# Minibinder design against an HscB C-terminal domain protein

The target is a co-chaperone HscB C-terminal oligomerisation domain-containing protein from Mesangiospermae.

Target sequence: MQLEGAHVDEEQTVSDPELLAEIMEIREAVEEVANPPALQQIQFQVKGSLDHWSKSFENAFKKRKFKEAITSIQRMTYYSRINEEIMRKL

Starting binder: MARRRRLSRRERQREILELYWEAYRLFLRMTRIEDETIEEVREKLRRGGSRREAREQLREMEETLLAIMREAEEIFRRIEELRRQ

Backbone model:
Amino acid sequence: MQLEGAHVDEEQTVSDPELLAEIMEIREAVEEVANPPALQQIQFQVKGSLDHWSKSFENAFKKRKFKEAITSIQRMTYYSRINEEIMRKL
Amino acid sequence: MARRRRLSRRERQREILELYWEAYRLFLRMTRIEDETIEEVREKLRRGGSRREAREQLREMEETLLAIMREAEEIFRRIEELRRQ
Repeated sequence: MQLEGAHVDEEQTVSDPELLAEIMEIREAVEEVANPPALQQIQFQVKGSLDHWSKSFENAFKKRKFKEAITSIQRMTYYSRINEEIMRKL
Repeated sequence: MARRRRLSRRERQREILELYWEAYRLFLRMTRIEDETIEEVREKLRRGGSRREAREQLREMEETLLAIMREAEEIFRRIEELRRQ
């Protein structure tokens, strides 16, 4: 069931400009690279980030840490979308 | 066989992400139940209500939260299953 939006929004106030810059750089690299070995190298890094944030989400769930859970799943979403783009090009 | 027997790698990743979002919705439900129950108990006690009834209400909340945690564990097991494909 959907939770109160205001409560969720207040816990989502943290912005991470370094993350957004990183995501933009990775997306640009994926767009420009056509070489399969180079794409696979980028994919390896992206999959590592996906693994990290999925474990972070599961831990936050178990420990009932709301802010860490939303942070983790938002990051997973960014990296998962990048990985989908990589898989489409490979 | 008329249907695809296995998800493609992209379909599998998409399903895994959707399962994590489903688990997140369970997490939100647990948070809402906890916040509402605690507020109701605080109001009851502020008005001089029964401490025994407050304790019972908190126990019922705990049982509900545990049931939701079990649902989430099933989701995490499905995620692990998909990762092994």

Every structure and binding outcome described here is a computed prediction, and none has been measured.

## Binder helices facing target F57, F61 and M76

In round 1, the L17M, Y20S, F27D, R29Y variant is predicted to be a far weaker binder than the starting design. It has no reliable pose. Originally, binder L17 rests on target M76, T77 and S80, Y20 covers the patch around target F57 and I73, and F27 lies among target F61, F66 and A69. R29 has no lasting contact. Replacing two rings with small polar groups probably strips away nonpolar packing, though no single swap can be blamed.

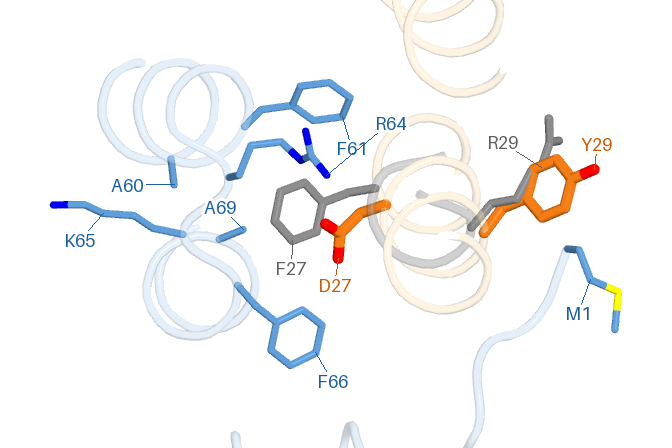
F27D and R29Y on the earlier pose near target F61, F66 and A69, with old side chains gray, new ones orange and target residues blue. Here and below, any dashes link polar atoms that lie close in one sampled model; the text goes by what most predictions agree on, which may be fewer bonds.

Round 2's L17Y, Y20H variant shows poorer predicted binding. Binder Y17 keeps only target S80 from the leucine's patch. H20 hydrogen-bonds to target S54 and touches M76, but gives up F57, E58 and I73. Binder Q13 also loses its hydrogen bonds to target S80 and N83, so the pair seems to loosen this whole stretch of helix 1.

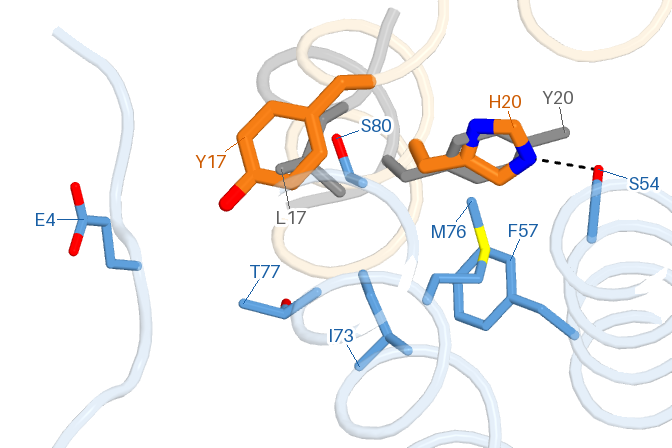
Y20H and L17Y beside target S54, F57, M76 and S80.

Round 3 changes the binder by R14Y, F27H, E36I and F76K, and what follows is a severe predicted impairment. No dependable pose emerges. The swaps remove binder R14's salt bridge to target E84, make position 27 more polar, and put a charge where binder F76 meets target F57, E58 and F61. Any of these could be costly, while binder E36 had no consistent partner to lose.

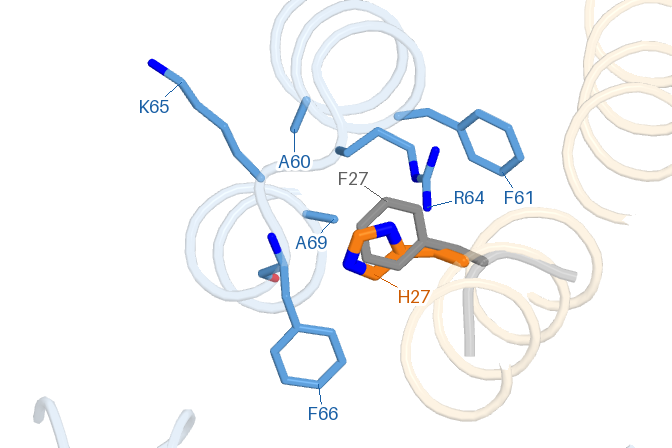
F27H on the earlier pose near target F61, F66 and A69.

The L26A, L65E, F76R, R83A variant of round 4 is expected to bind much more weakly than the working design, still the starting sequence. Its placement is uncertain. Binder F76 loses its ring beside target F57 and F61, and R83 can no longer hydrogen-bond to target S54. Binder L26 and L65 have little or no target contact, but replacing them might disturb packing between the binder's own helices.

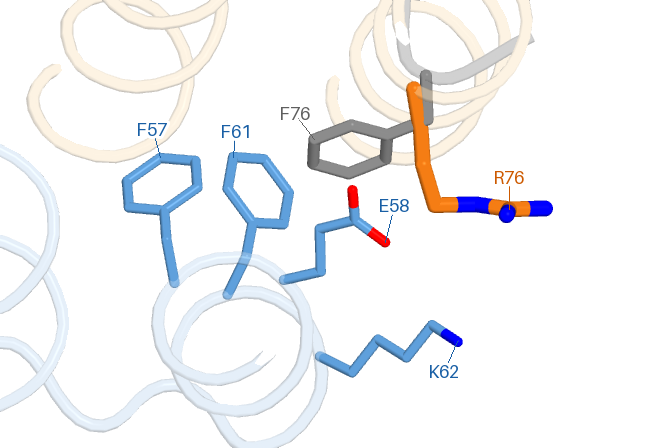
F76R on the earlier pose near target F57, E58 and F61.

In round 5, the L26A, F27I, D35E, F76Y variant shows far poorer predicted binding, and the model cannot settle on a pose. Binder L26 and D35 were not steady contacts, whereas both phenylalanines lay against target F61. Isoleucine keeps position 27 nonpolar but lacks the flat ring, which may matter here, though the accompanying swaps leave that unproven.

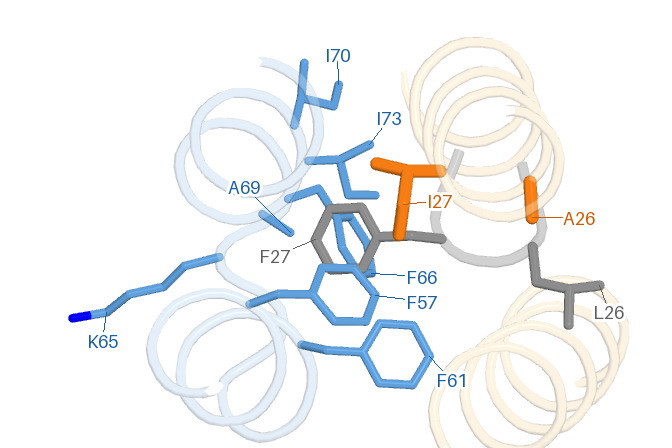
F27I and L26A near target F57, F61, F66 and A69.

Round 6 brings Y20I and A23R, with a large loss of predicted binding and no trustworthy pose. Binder Y20 had packed broadly and hydrogen-bonded to target E58, while A23 sat against target F57. Isoleucine cannot make that hydrogen bond, and a long, charged arginine may fit badly where a methyl group met an aromatic ring.

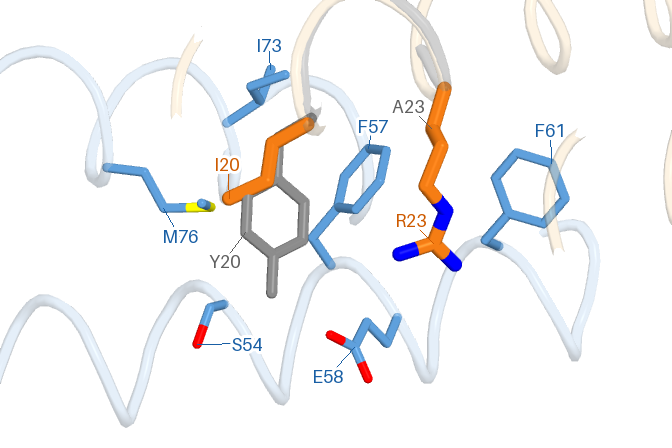
Y20I and A23R on the earlier pose near target S54, F57, E58 and I73.

The L17N variant of round 7 is predicted to be a much weaker binder than the working design. This swap alone is enough to leave the pose unresolved. Asparagine is close to leucine in size but polar, so the patch formed by target M76, T77 and S80 probably needs a nonpolar partner. An amide buried there would lose its water with little in return.

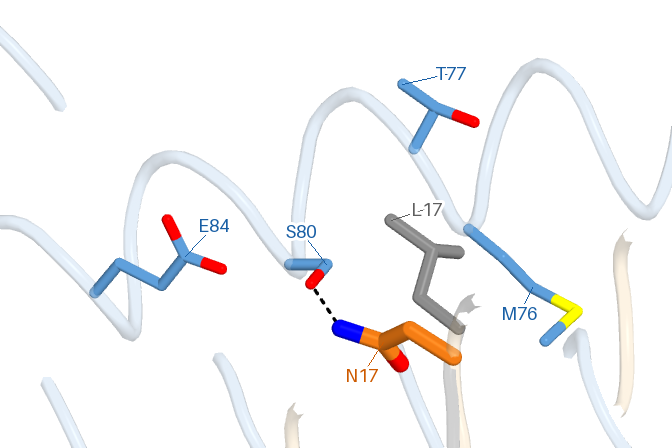
L17N beside target M76, T77 and S80.

Round 8's L28E, M30N variant shows poorer modelled binding. Binder L28 had leaned on target F66, but E28 finds no stable partner. Binder M30 had packed against target F61, while N30 only grazes R64 and F66. The likely cost is lost nonpolar cover over these target rings, though the two swaps cannot be separated.

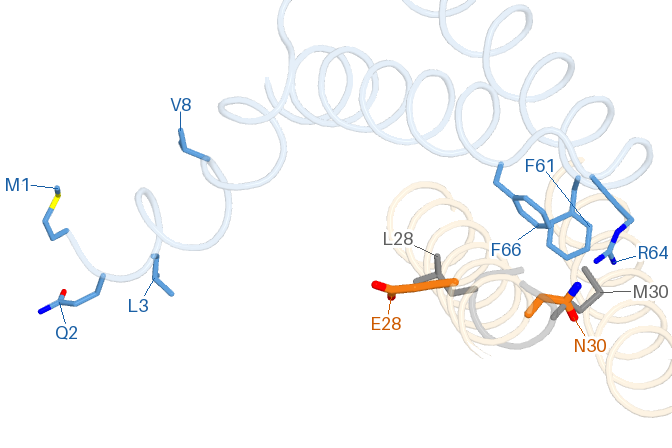
L28E and M30N near target F61, R64 and F66.

## Binder position 76 and the adjoining face of helix 1

Round 9 changes the binder by F76Y alone, and predicted binding improves. The phenylalanine touched target F57, E58 and F61, while the tyrosine packs only against E58 in this model. A hydroxyl may suit that partly polar edge, but no new hydrogen bond appears and the contacts do not explain the gain. F76Y enters the working design. Its presence in round 5 shows how a helpful swap can be hidden in a group.

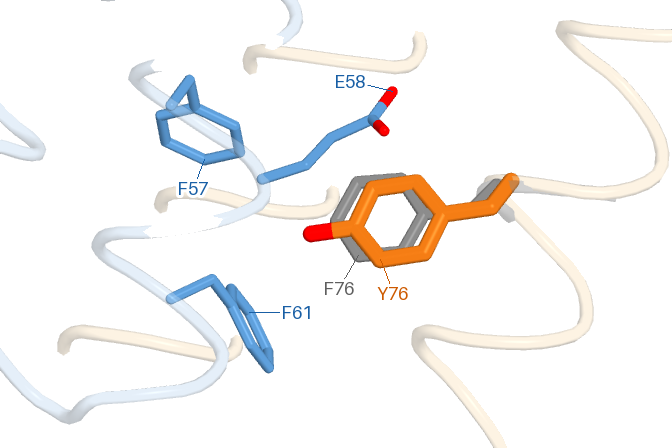
F76Y beside target F57, E58 and F61.

In round 10, the E34K, Y76A variant is predicted to bind far more weakly than the working design. It yields no credible pose. Binder E34 had formed a salt bridge with target R64, and lysine puts a like charge in its place. Alanine also removes the ring that rested on target E58. Charge repulsion, lost packing or both could be responsible.

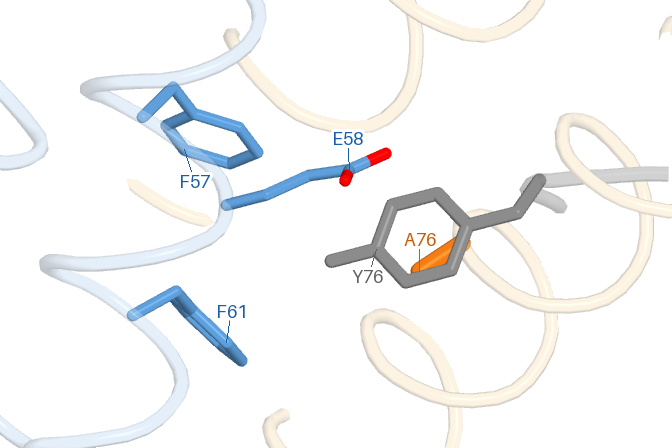
Y76A near target F57, E58 and F61.

Round 11's L17M, W21H, A23I, M30A variant shows better predicted binding, and all four swaps are carried forward. Binder M17 keeps nonpolar contact with target M76 and S80. H21 preserves the hydrogen bond to target T77 while giving up the tryptophan's packing on I73. I23 offers target F57 a larger nonpolar group, and A30 touches target F66 where methionine touched F61 and R64.

The pose also shifts. Binder Y24 now packs against and hydrogen-bonds to target Q74, and F27 reaches target I70. In exchange, binder Q13 leaves target M87, and Y20 loses its packing on target S54 and its hydrogen bond to E58. The gain may come from this reseating of the helix and cannot be assigned to one swap.

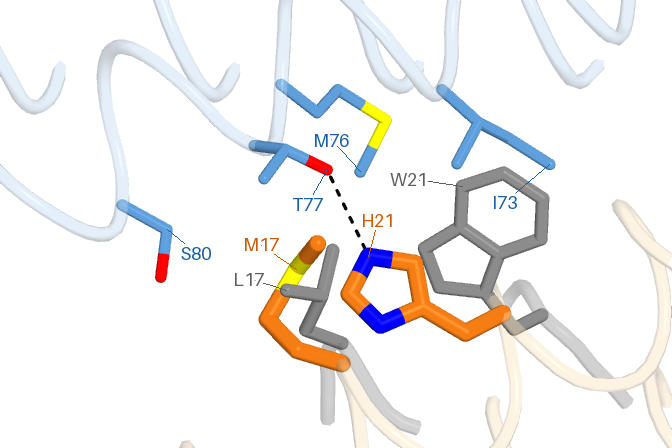
L17M and W21H beside target I73, M76, T77 and S80.

Round 12 introduces Y76N, with no net effect on predicted binding. In the shifted pose, binder Y76 lies on target F57 and F61, and asparagine retains only F61. A ring at this position therefore seems dispensable in the current arrangement. The working design keeps tyrosine.

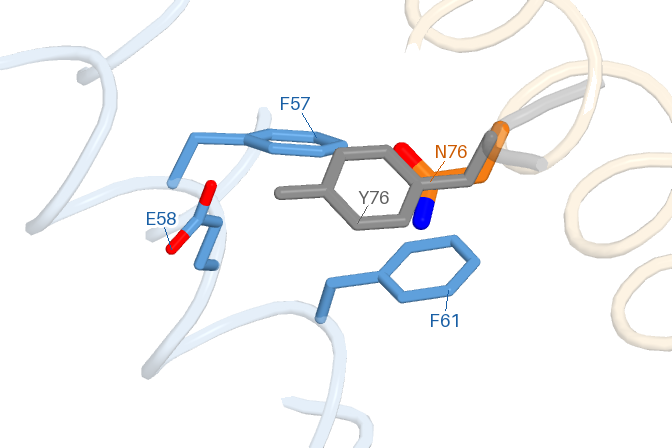
Y76N beside target F57, E58 and F61.

The R10L, F27Y, E73Y, Y76H variant of round 13 is predicted to be a far weaker binder than the working design. It docks differently. Binder Y27 leaves target F61, F66 and A69 to sit on I70, I73 and Q74, hydrogen-bonding to the last. Binder Y73 spreads over target F57, E58 and F61 but loses the glutamate's salt bridge to R64. H76 trades target F61 for packing and a hydrogen bond at S54, and L10 loses the arginine's hydrogen bond to the backbone of target M87. The new contacts apparently do not make up for those given up.

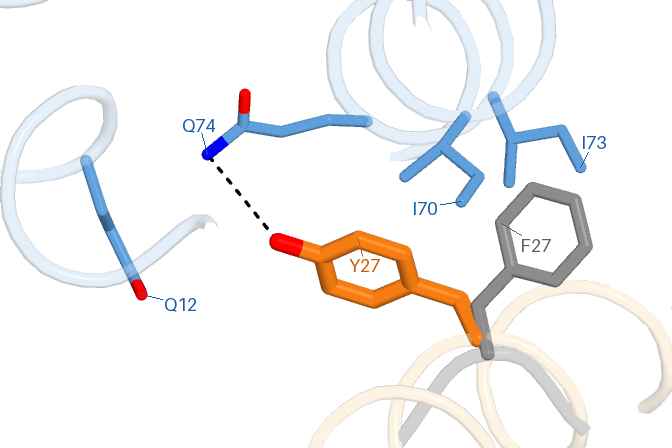
F27Y near target I70, I73 and Q74, with the old binder laid onto the new pose.

## The rim at target R64 and K67

In round 14, the T31A, L66D variant shows stronger predicted binding, and both swaps join the working design. Binder L66 had only brushed target R64, whereas D66 forms a salt bridge with it, and binder E62 gains one too. Binder A31 keeps the contact with target K67 but drops F66. Acidic partners for the target arginine are a plausible source of the gain, although neither swap is tested alone.

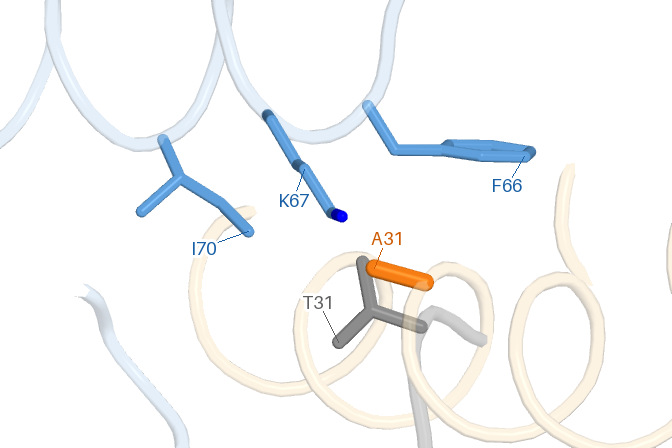
T31A near target F66, K67 and I70.

## Side chains across the target face from S54 to Q74

Round 15 changes the binder by Y24S and L65I, leaving predicted binding about level. Binder S24 keeps target I73 but loses the tyrosine's packing on I70 and Q74, along with its hydrogen bond to Q74. Binder I65 stays on target F66 and lets go of R64. These lost contacts appear to matter little, and neither swap is kept.

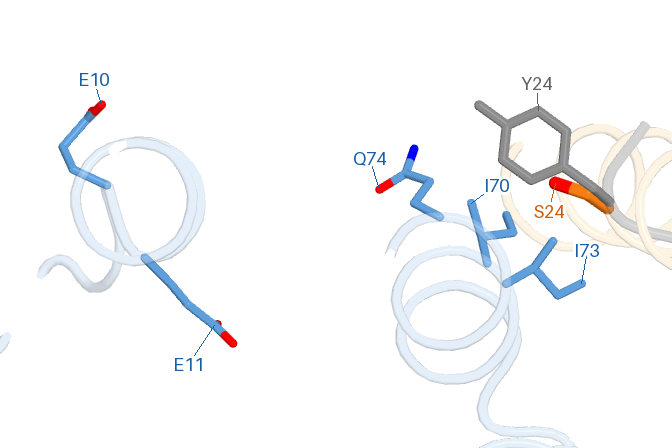
Y24S near target I70, I73 and Q74.

The Y24F variant of round 16 is predicted to bind about as well as the working design. Phenylalanine covers the same target residues, I70, I73 and Q74, without the hydrogen bond to Q74. That bond seems to add little, perhaps because water can satisfy the glutamine equally well. Binder Y24 stays.

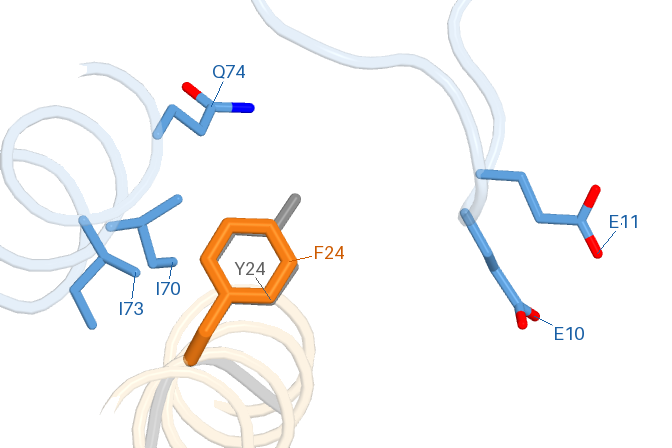
Y24F beside target I70, I73 and Q74.

Round 17's R9K, E73V variant shows essentially unchanged predicted binding and is not adopted. Neither arginine nor lysine at binder position 9 holds a target contact. At binder position 73, valine rests on target F61 just as glutamate does, suggesting that the carbon portion of the side chain supplies this contact.

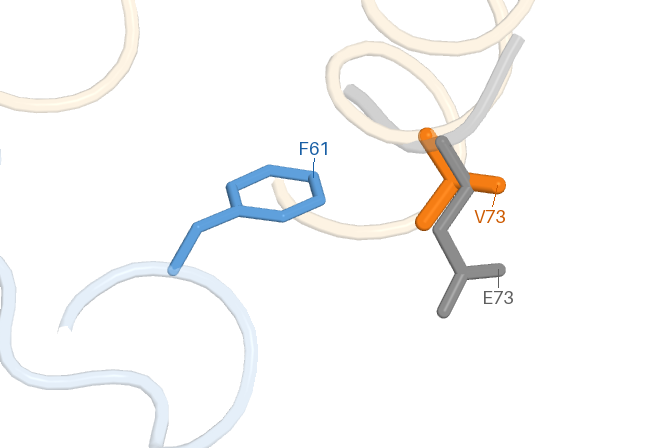
E73V beside target F61.

Round 18 makes the swap A31I, and predicted binding stays much the same. Isoleucine adds target F66 to the existing contact with K67, but binder D35 loses its salt bridge to that lysine. The two effects may cancel, and the working design retains alanine.

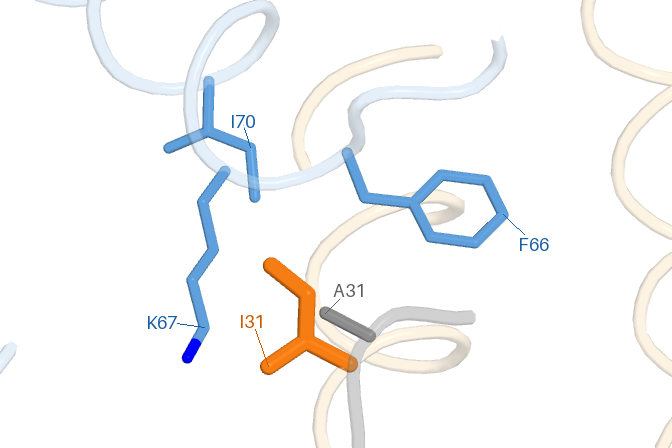
A31I beside target F66, K67 and I70.

In round 19, the Y20R variant is predicted to be a weaker binder than the working design. Arginine keeps the hydrogen bond to target S54 and the packing on I73 and M76, but loses F57. Farther away, binder R10 stops packing on target M87, R14 loses its salt bridge to target E84, and R83 loses its hydrogen bond to target S54. The tyrosine ring probably helps seat the binder in a way a flexible, charged chain cannot, so Y20 is retained.

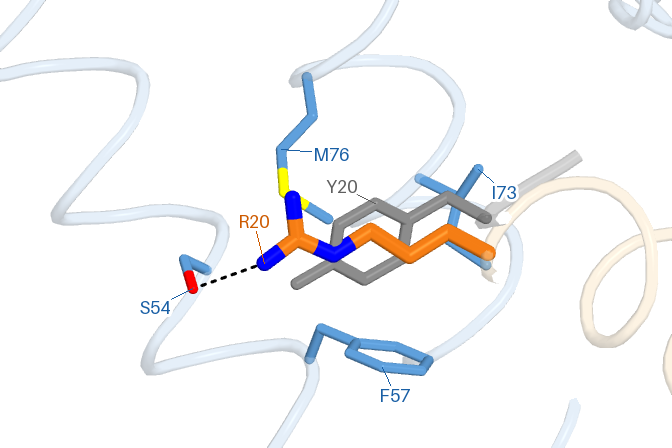
Y20R beside target S54, F57, I73 and M76.

## The whole interface

The best design is the one reached in round 14, carrying L17M, W21H, A23I, M30A, T31A, L66D and F76Y. It is predicted to bind far better than the starting design, and its interface is modelled with confidence.

Final binder: MARRRRLSRRERQREIMELYHEIYRLFLRAARIEDETIEEVREKLRRGGSRREAREQLREMEETLDAIMREAEEIYRRIEELRRQ

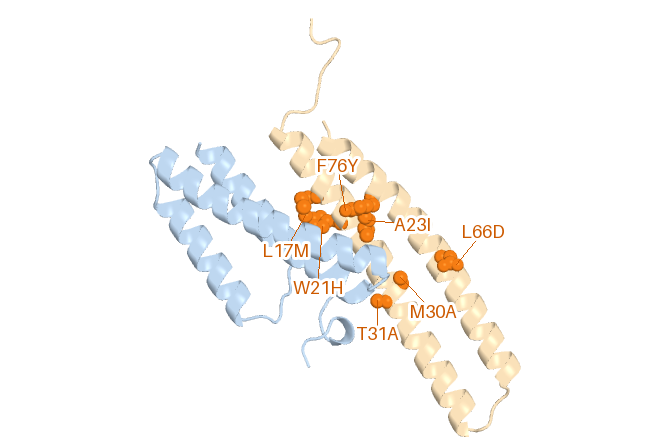
The final complex, with the target pale blue, the binder pale orange and side chains that differ from the start as orange spheres.

The predictions favor a binder that covers the nonpolar target face formed by F57, F61, F66, I70, I73 and M76. Single swaps give the clearest evidence at binder positions 17 and 20. Position 17 suits leucine or methionine against target M76, and position 20 suits tyrosine across target F57, I73 and M76. Phenylalanine at binder position 27 also looks worth keeping, since every variant replacing it fares far worse, though each carries other swaps.

Around this core, the models favor acidic residues at binder positions 62 and 66 facing target R64. The best design also pairs binder D35 with target K67 and binder R14 with target E84, and places a hydrogen-bonding side chain at position 21 against target T77. Tyrosine at binder position 76 is preferred to phenylalanine in the original pose, while asparagine does about as well after the shift. Binder positions 9, 24, 31, 65 and 73 tolerate the substitutions in the rounds that come out level.

The predictions argue against a small polar residue at binder position 17 and against giving up the tyrosine at 20. With less certainty, they also discourage charge at binder positions 23 and 27, polar residues at 28 and 30 together, and a positive charge facing target R64.